# Editing a minibinder against an XkdN-like protein

The target is an XkdN-like protein from Bacillales.

Target sequence: MSKRLTVTDLLKEKEKYVMKDNVTEELYIERLDATITIQKPSRSLVLEAHGIEEEGGSDIFLIYNSVTEPNLKDAELQKAFDCKEPTDIVEKVFSPGEIVTIAQYGLSLAGYSDSVKRVKDLKN

Starting binder sequence: MSEEEMRKWLRGLARRLVKVYLEEGLTPAEAYRKFEENLDKFFSDPEMQAIYRESFEEFVEELYQ

All structures and binding outcomes here are computed predictions, not measurements.

## E5N

In the binder's first helix, E5 rests against the target's H50. How would a version differing only by E5N compare in affinity?

Predicted affinity is roughly unchanged, so the starting design remains the current lead. N5 keeps the contact and adds a backbone hydrogen bond to H50, while the binder's M1 loses touch with that histidine. The negative charge seems dispensable.

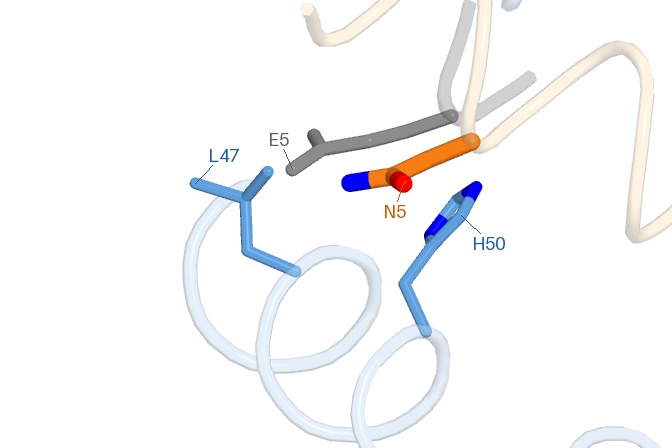
E5N near target L47 and H50, with the old side chain gray, the new one orange and target residues blue. Throughout, dashed lines are the polar contacts of just the one model drawn; the description keeps to bonds found in a majority of the models.

## Y52L

Y52, in the binder's third helix, lies against target Q104 and hydrogen-bonds to it. What does Y52L do to binding?

It weakens predicted binding and is dropped. The model cannot place this variant reliably, so its contacts are unknown. Leucine has no polar group to offer Q104, which may be the cost.

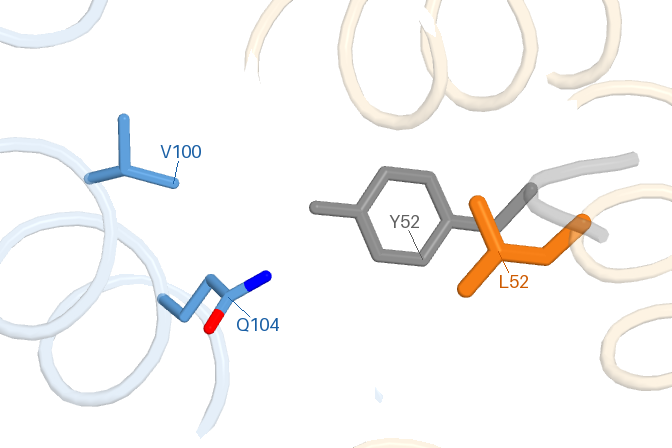
Y52L with target V100 and Q104.

## F42I

The binder's F42, in its second helix, touches target T101, Q104 and Y105, and makes a backbone hydrogen bond to S108. Is F42I affinity-enhancing, reducing or neutral?

It is predicted to enhance affinity, and joins the current lead. I42 gives up T101 but keeps the rest. A smaller, branched hydrophobic group may sit more comfortably against this target helix.

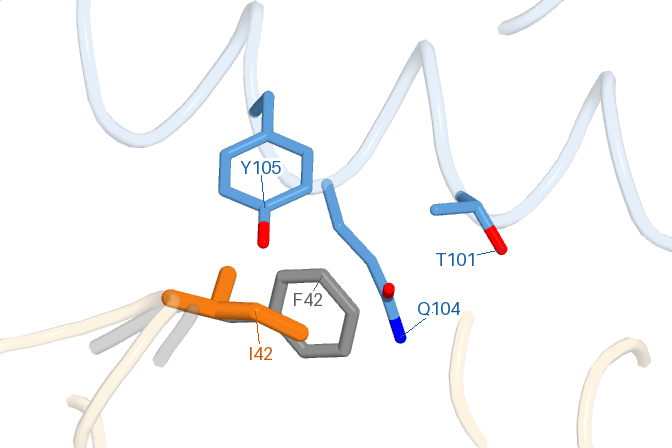
F42I with target T101, Q104 and Y105.

## Y52Q

The binder's Y52 still touches and hydrogen-bonds to target Q104. What effect does Y52Q have?

It greatly enhances predicted binding and is carried forward. Q52 only grazes Q104, but contacts appear elsewhere: binder L13 with target L107, binder F43 with target Q104, and binder E47 with target Y112. Removing the ring may let the binder settle closer, while glutamine, unlike leucine, keeps a polar group beside Q104.

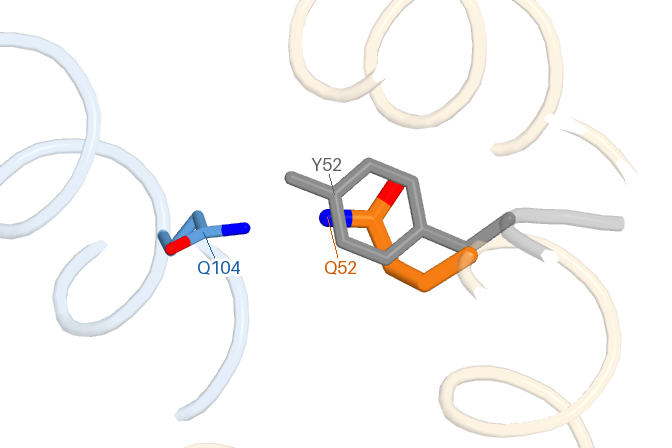
Y52Q with target Q104.

## K8E and F43W

The binder's K8, in the first helix, touches target H50, and its loop residue F43 lies on target Q104 and S108. How would a version with K8E and F43W compare with the current lead?

Its predicted affinity is lower, and neither edit is kept. E8 finds no lasting partner, and W43 trades Q104 for L107. Binder L13 shifts from target L107 to D59, and binder W9 loses target V46 and a hydrogen bond to S58. The larger ring may displace its neighbours, but the charge reversal could also contribute.

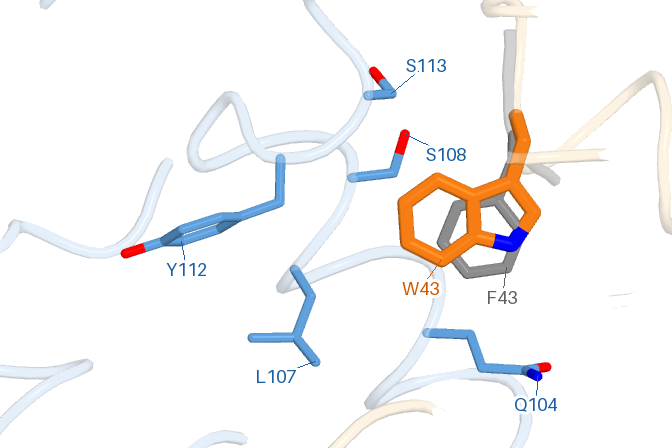
F43W with target Q104, L107, S108, Y112 and S113.

## E5S and M48R

The binder's E5 touches target H50, while M48, in the third helix, nestles against target S108, G111 and Y112. What do E5S and M48R together do to binding?

They sharply weaken predicted binding and are discarded. S5 still touches H50. R48 hydrogen-bonds to the target's L107 backbone and touches Y112 and S113, but binder E47 and I51 both lose Y112. A charged group may disrupt the packing around that tyrosine, though neither edit is tested alone.

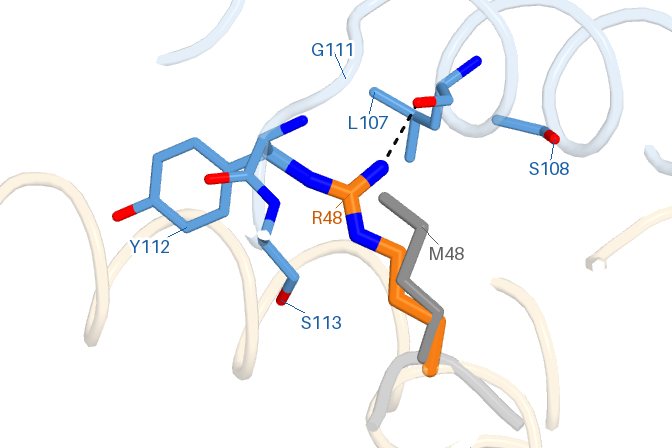
M48R with target L107, S108, G111, Y112 and S113.

## R16Y

From the binder's first helix, R16 touches target G56 and forms a salt bridge with D59. Would R16Y raise affinity, lower it or leave it alone?

Predicted affinity falls steeply, so the current lead stands. Y16 lies on target V100 instead, and binder W9 loses its hydrogen bond to target S58. New contacts, including binder D45 with target S113, apparently cannot replace the pairing of opposite charges.

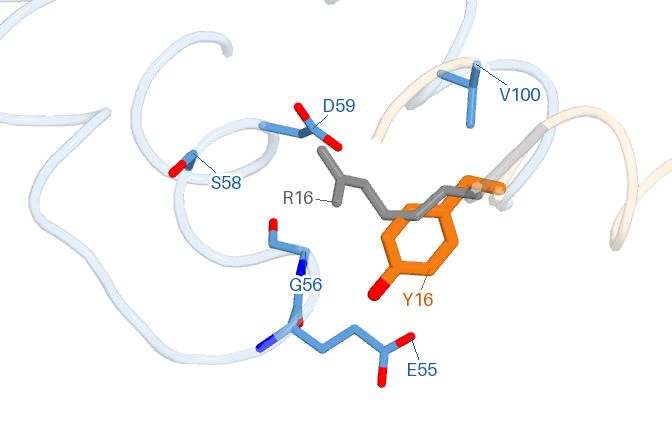
R16Y with target E55, G56, S58, D59 and V100.

## S44Q

The binder's loop residue S44 only brushes target S108. How does S44Q affect binding?

It leaves predicted binding about the same and is not adopted. Q44 is just as peripheral, so the longer polar side chain seems to find nothing useful.

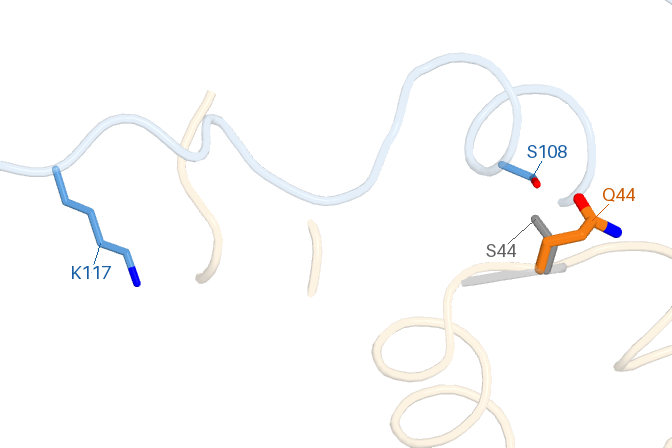
S44Q with target S108 and K117.

## E5N and W9Q

The binder's E5 touches target H50. One turn along, W9 spreads over target V46, A49, H50, S58, L62 and L107, hydrogen-bonding to S58 and D59. How would a version with E5N and W9Q compare?

Its predicted affinity is far lower, and it is set aside. N5 stays on H50, while Q9 touches H50 and hydrogen-bonds to the V46 backbone, leaving the rest of the patch. Since E5N alone made little difference earlier, the likelier cause is a polar amide on this partly hydrophobic surface.

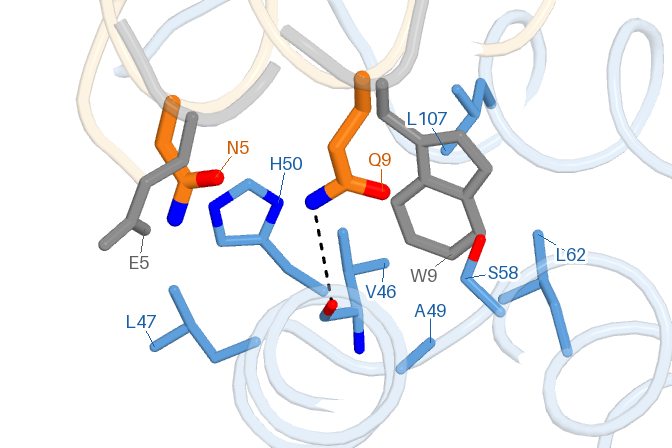
W9Q and E5N with target V46, L47, A49, H50, S58, L62 and L107.

## L13G and F43V

L13, in the binder's first helix, fits against target V100, A103, Q104 and L107, and binder F43 covers target Q104 and S108. What do L13G and F43V do to binding?

They weaken predicted binding severely, and both are dropped. No dependable bound structure emerges. Both edits remove hydrophobic bulk, and glycine also tends to destabilise helices, but their effects cannot be separated.

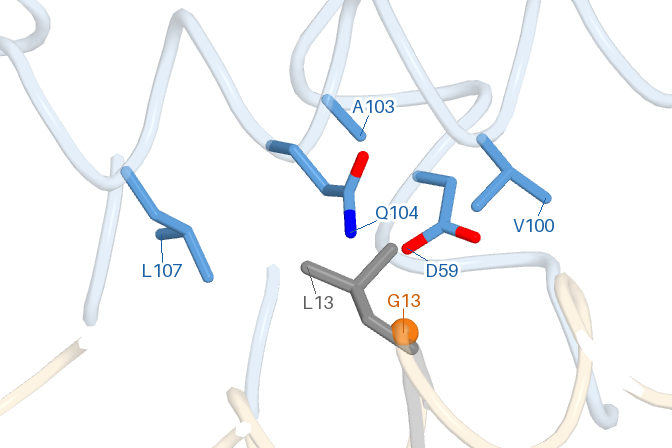
L13G, laid onto the earlier design's pose, with target D59, V100, A103, Q104 and L107.

## R7Y and R15H

In the binder's first helix, R7 grazes target Y112 and R15 forms a salt bridge with target E55. Are R7Y and R15H together enhancing, reducing or neutral?

The pair is neutral for predicted affinity and is not kept. Y7 and H15 hardly reach those same partners, and binder K8 leaves target H50. The R15 salt bridge seems expendable, perhaps because binder K19 also pairs with E55.

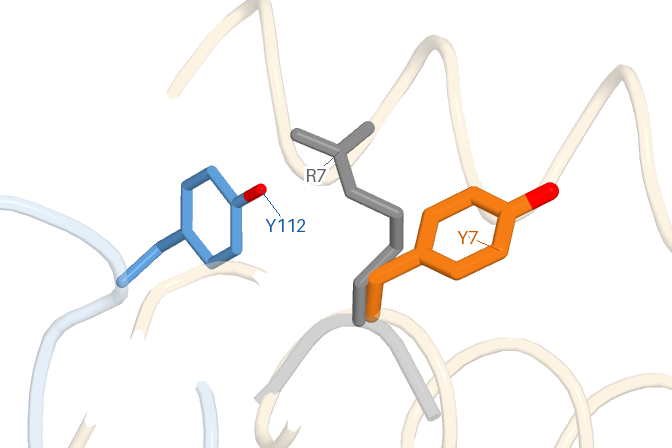
R7Y with target Y112.

## R16T

The binder's R16 lies on target G56 and pairs with D59. What effect does R16T have?

It impairs predicted binding, so arginine stays. Like tyrosine, T16 touches target V100 instead, and the hydrogen bond from binder W9 to target S58 disappears. Both a large and a small uncharged replacement fall short, suggesting that the charge matters.

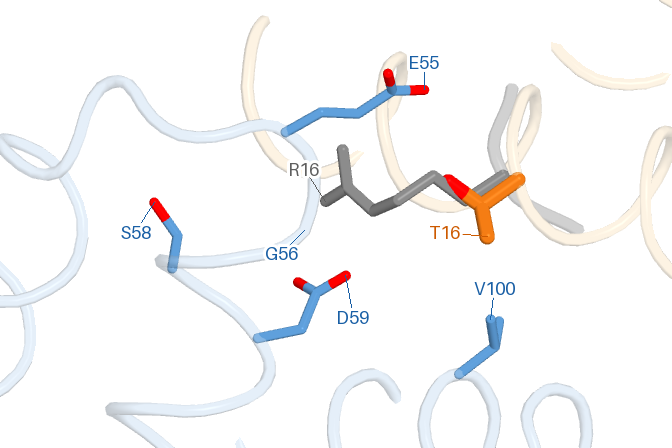
R16T with target E55, G56, S58, D59 and V100.

## D45E

D45, in a binder loop, makes only glancing contact with target Y112. How would a version differing only by D45E compare?

Predicted affinity is comparable, and the current lead is unchanged. The longer E45 rests on Y112 and hydrogen-bonds to its backbone. Such a bond may gain little if it merely replaces one with water.

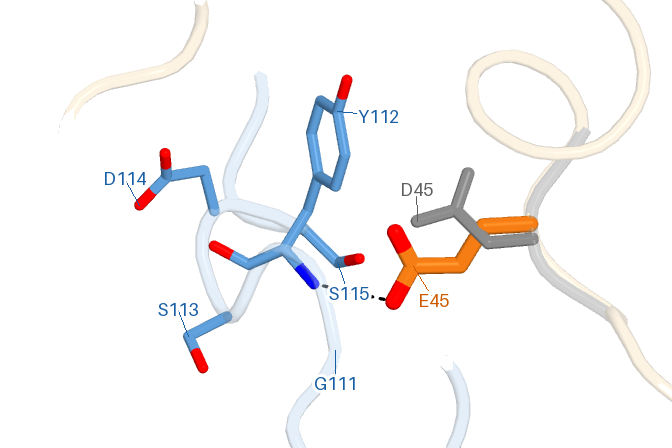
D45E with target G111, Y112, S113, D114 and S115.

## E5N and W9N

The binder's E5 touches target H50, and W9 covers the target patch that includes V46, H50, L62 and L107. What do E5N and W9N do to binding?

They greatly weaken predicted binding and are discarded. N5 only skims target L47. N9 hydrogen-bonds to H50 and touches L107, and binder R16 gains a hydrogen bond to target S58. As with glutamine, new polar bonds seem a poor exchange for hydrophobic cover.

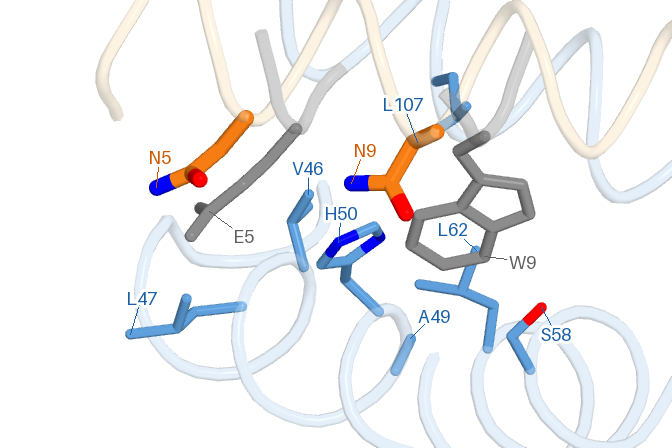
W9N and E5N with target V46, L47, A49, H50, S58, L62 and L107.

## F43L

The binder's F43 lies across target Q104 and S108. Is F43L affinity-enhancing, reducing or neutral?

It is predicted to reduce affinity sharply, so phenylalanine stays. L43 keeps only S108, and binder I51 loses target Y112. Tryptophan and valine also appeared here in weaker designs, albeit alongside other edits, so the site may need phenylalanine's particular size and flat shape.

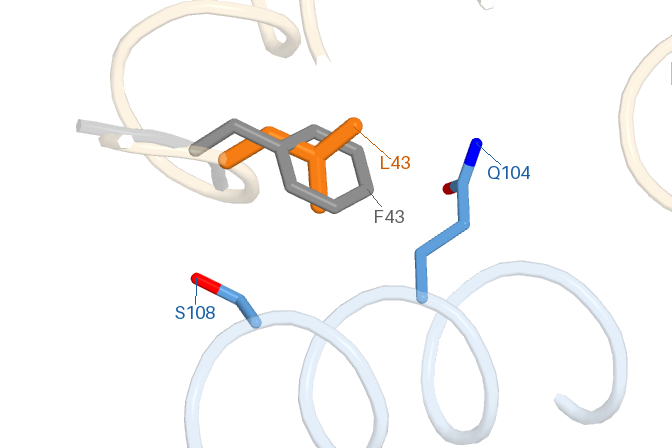
F43L with target Q104 and S108.

## E5I and W9L

The binder's E5 rests on target H50, while W9 spans the patch around H50 and L107 and hydrogen-bonds to S58 and D59. How do E5I and W9L affect binding?

They enhance predicted binding, and both enter the current lead. I5 touches H50, and L9 touches H50 and L107. N9 reached those same residues, so hydrophobic character may matter more than tryptophan's reach or hydrogen bonds. Binder R16 also presses against target D59, but it did so in the weaker position 9 variants too. Neither edit can be credited alone.

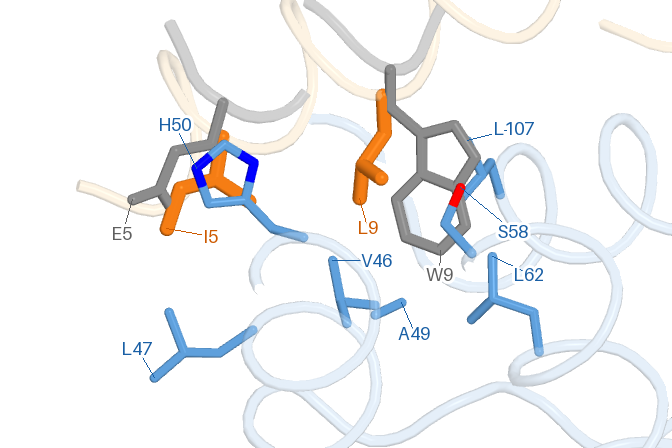
W9L and E5I with target V46, L47, A49, H50, S58, L62 and L107.

## The resulting design

The best design carries E5I, W9L, F42I and Y52Q. It is predicted to bind far better than the start, with a reliably modelled interface in which binder Q52 now hydrogen-bonds to target Q104.

Final binder sequence: MSEEIMRKLLRGLARRLVKVYLEEGLTPAEAYRKFEENLDKIFSDPEMQAIQRESFEEFVEELYQ

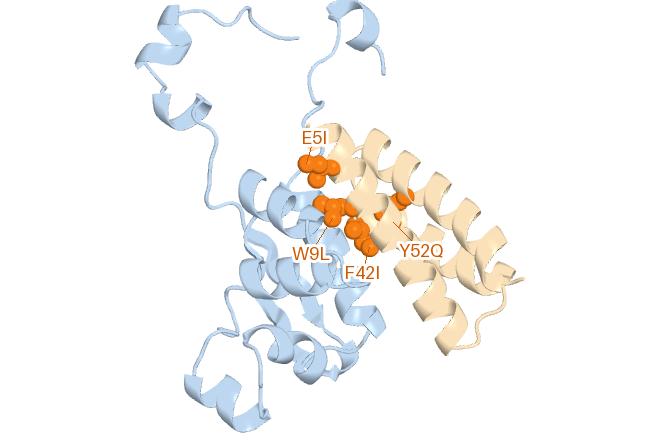
The whole final complex, with the target pale blue, the binder pale orange and side chains that differ from the start as orange spheres.

## What does this target want from a binder?

The predictions favor hydrophobic side chains against the target helix bearing V100, Q104 and L107. On the binder, that means isoleucine at 42, phenylalanine at 43 and probably leucine at 13. Beside target H50, they favor isoleucine at binder position 5 together with leucine at 9, and methionine at 48 appears to suit target Y112.

Among the binder's polar residues, they favor arginine at 16, facing target D59, and glutamine at 52, beside target Q104. Binder positions 7, 15, 44 and 45 seem tolerant of the edits tried.

They argue against polar amides at binder position 9, uncharged replacements at 16, resizing 43 and leucine at 52. With less certainty, they also disfavor glycine at 13 and arginine at 48. Throughout, an extra hydrogen bond is no assurance of better predicted binding.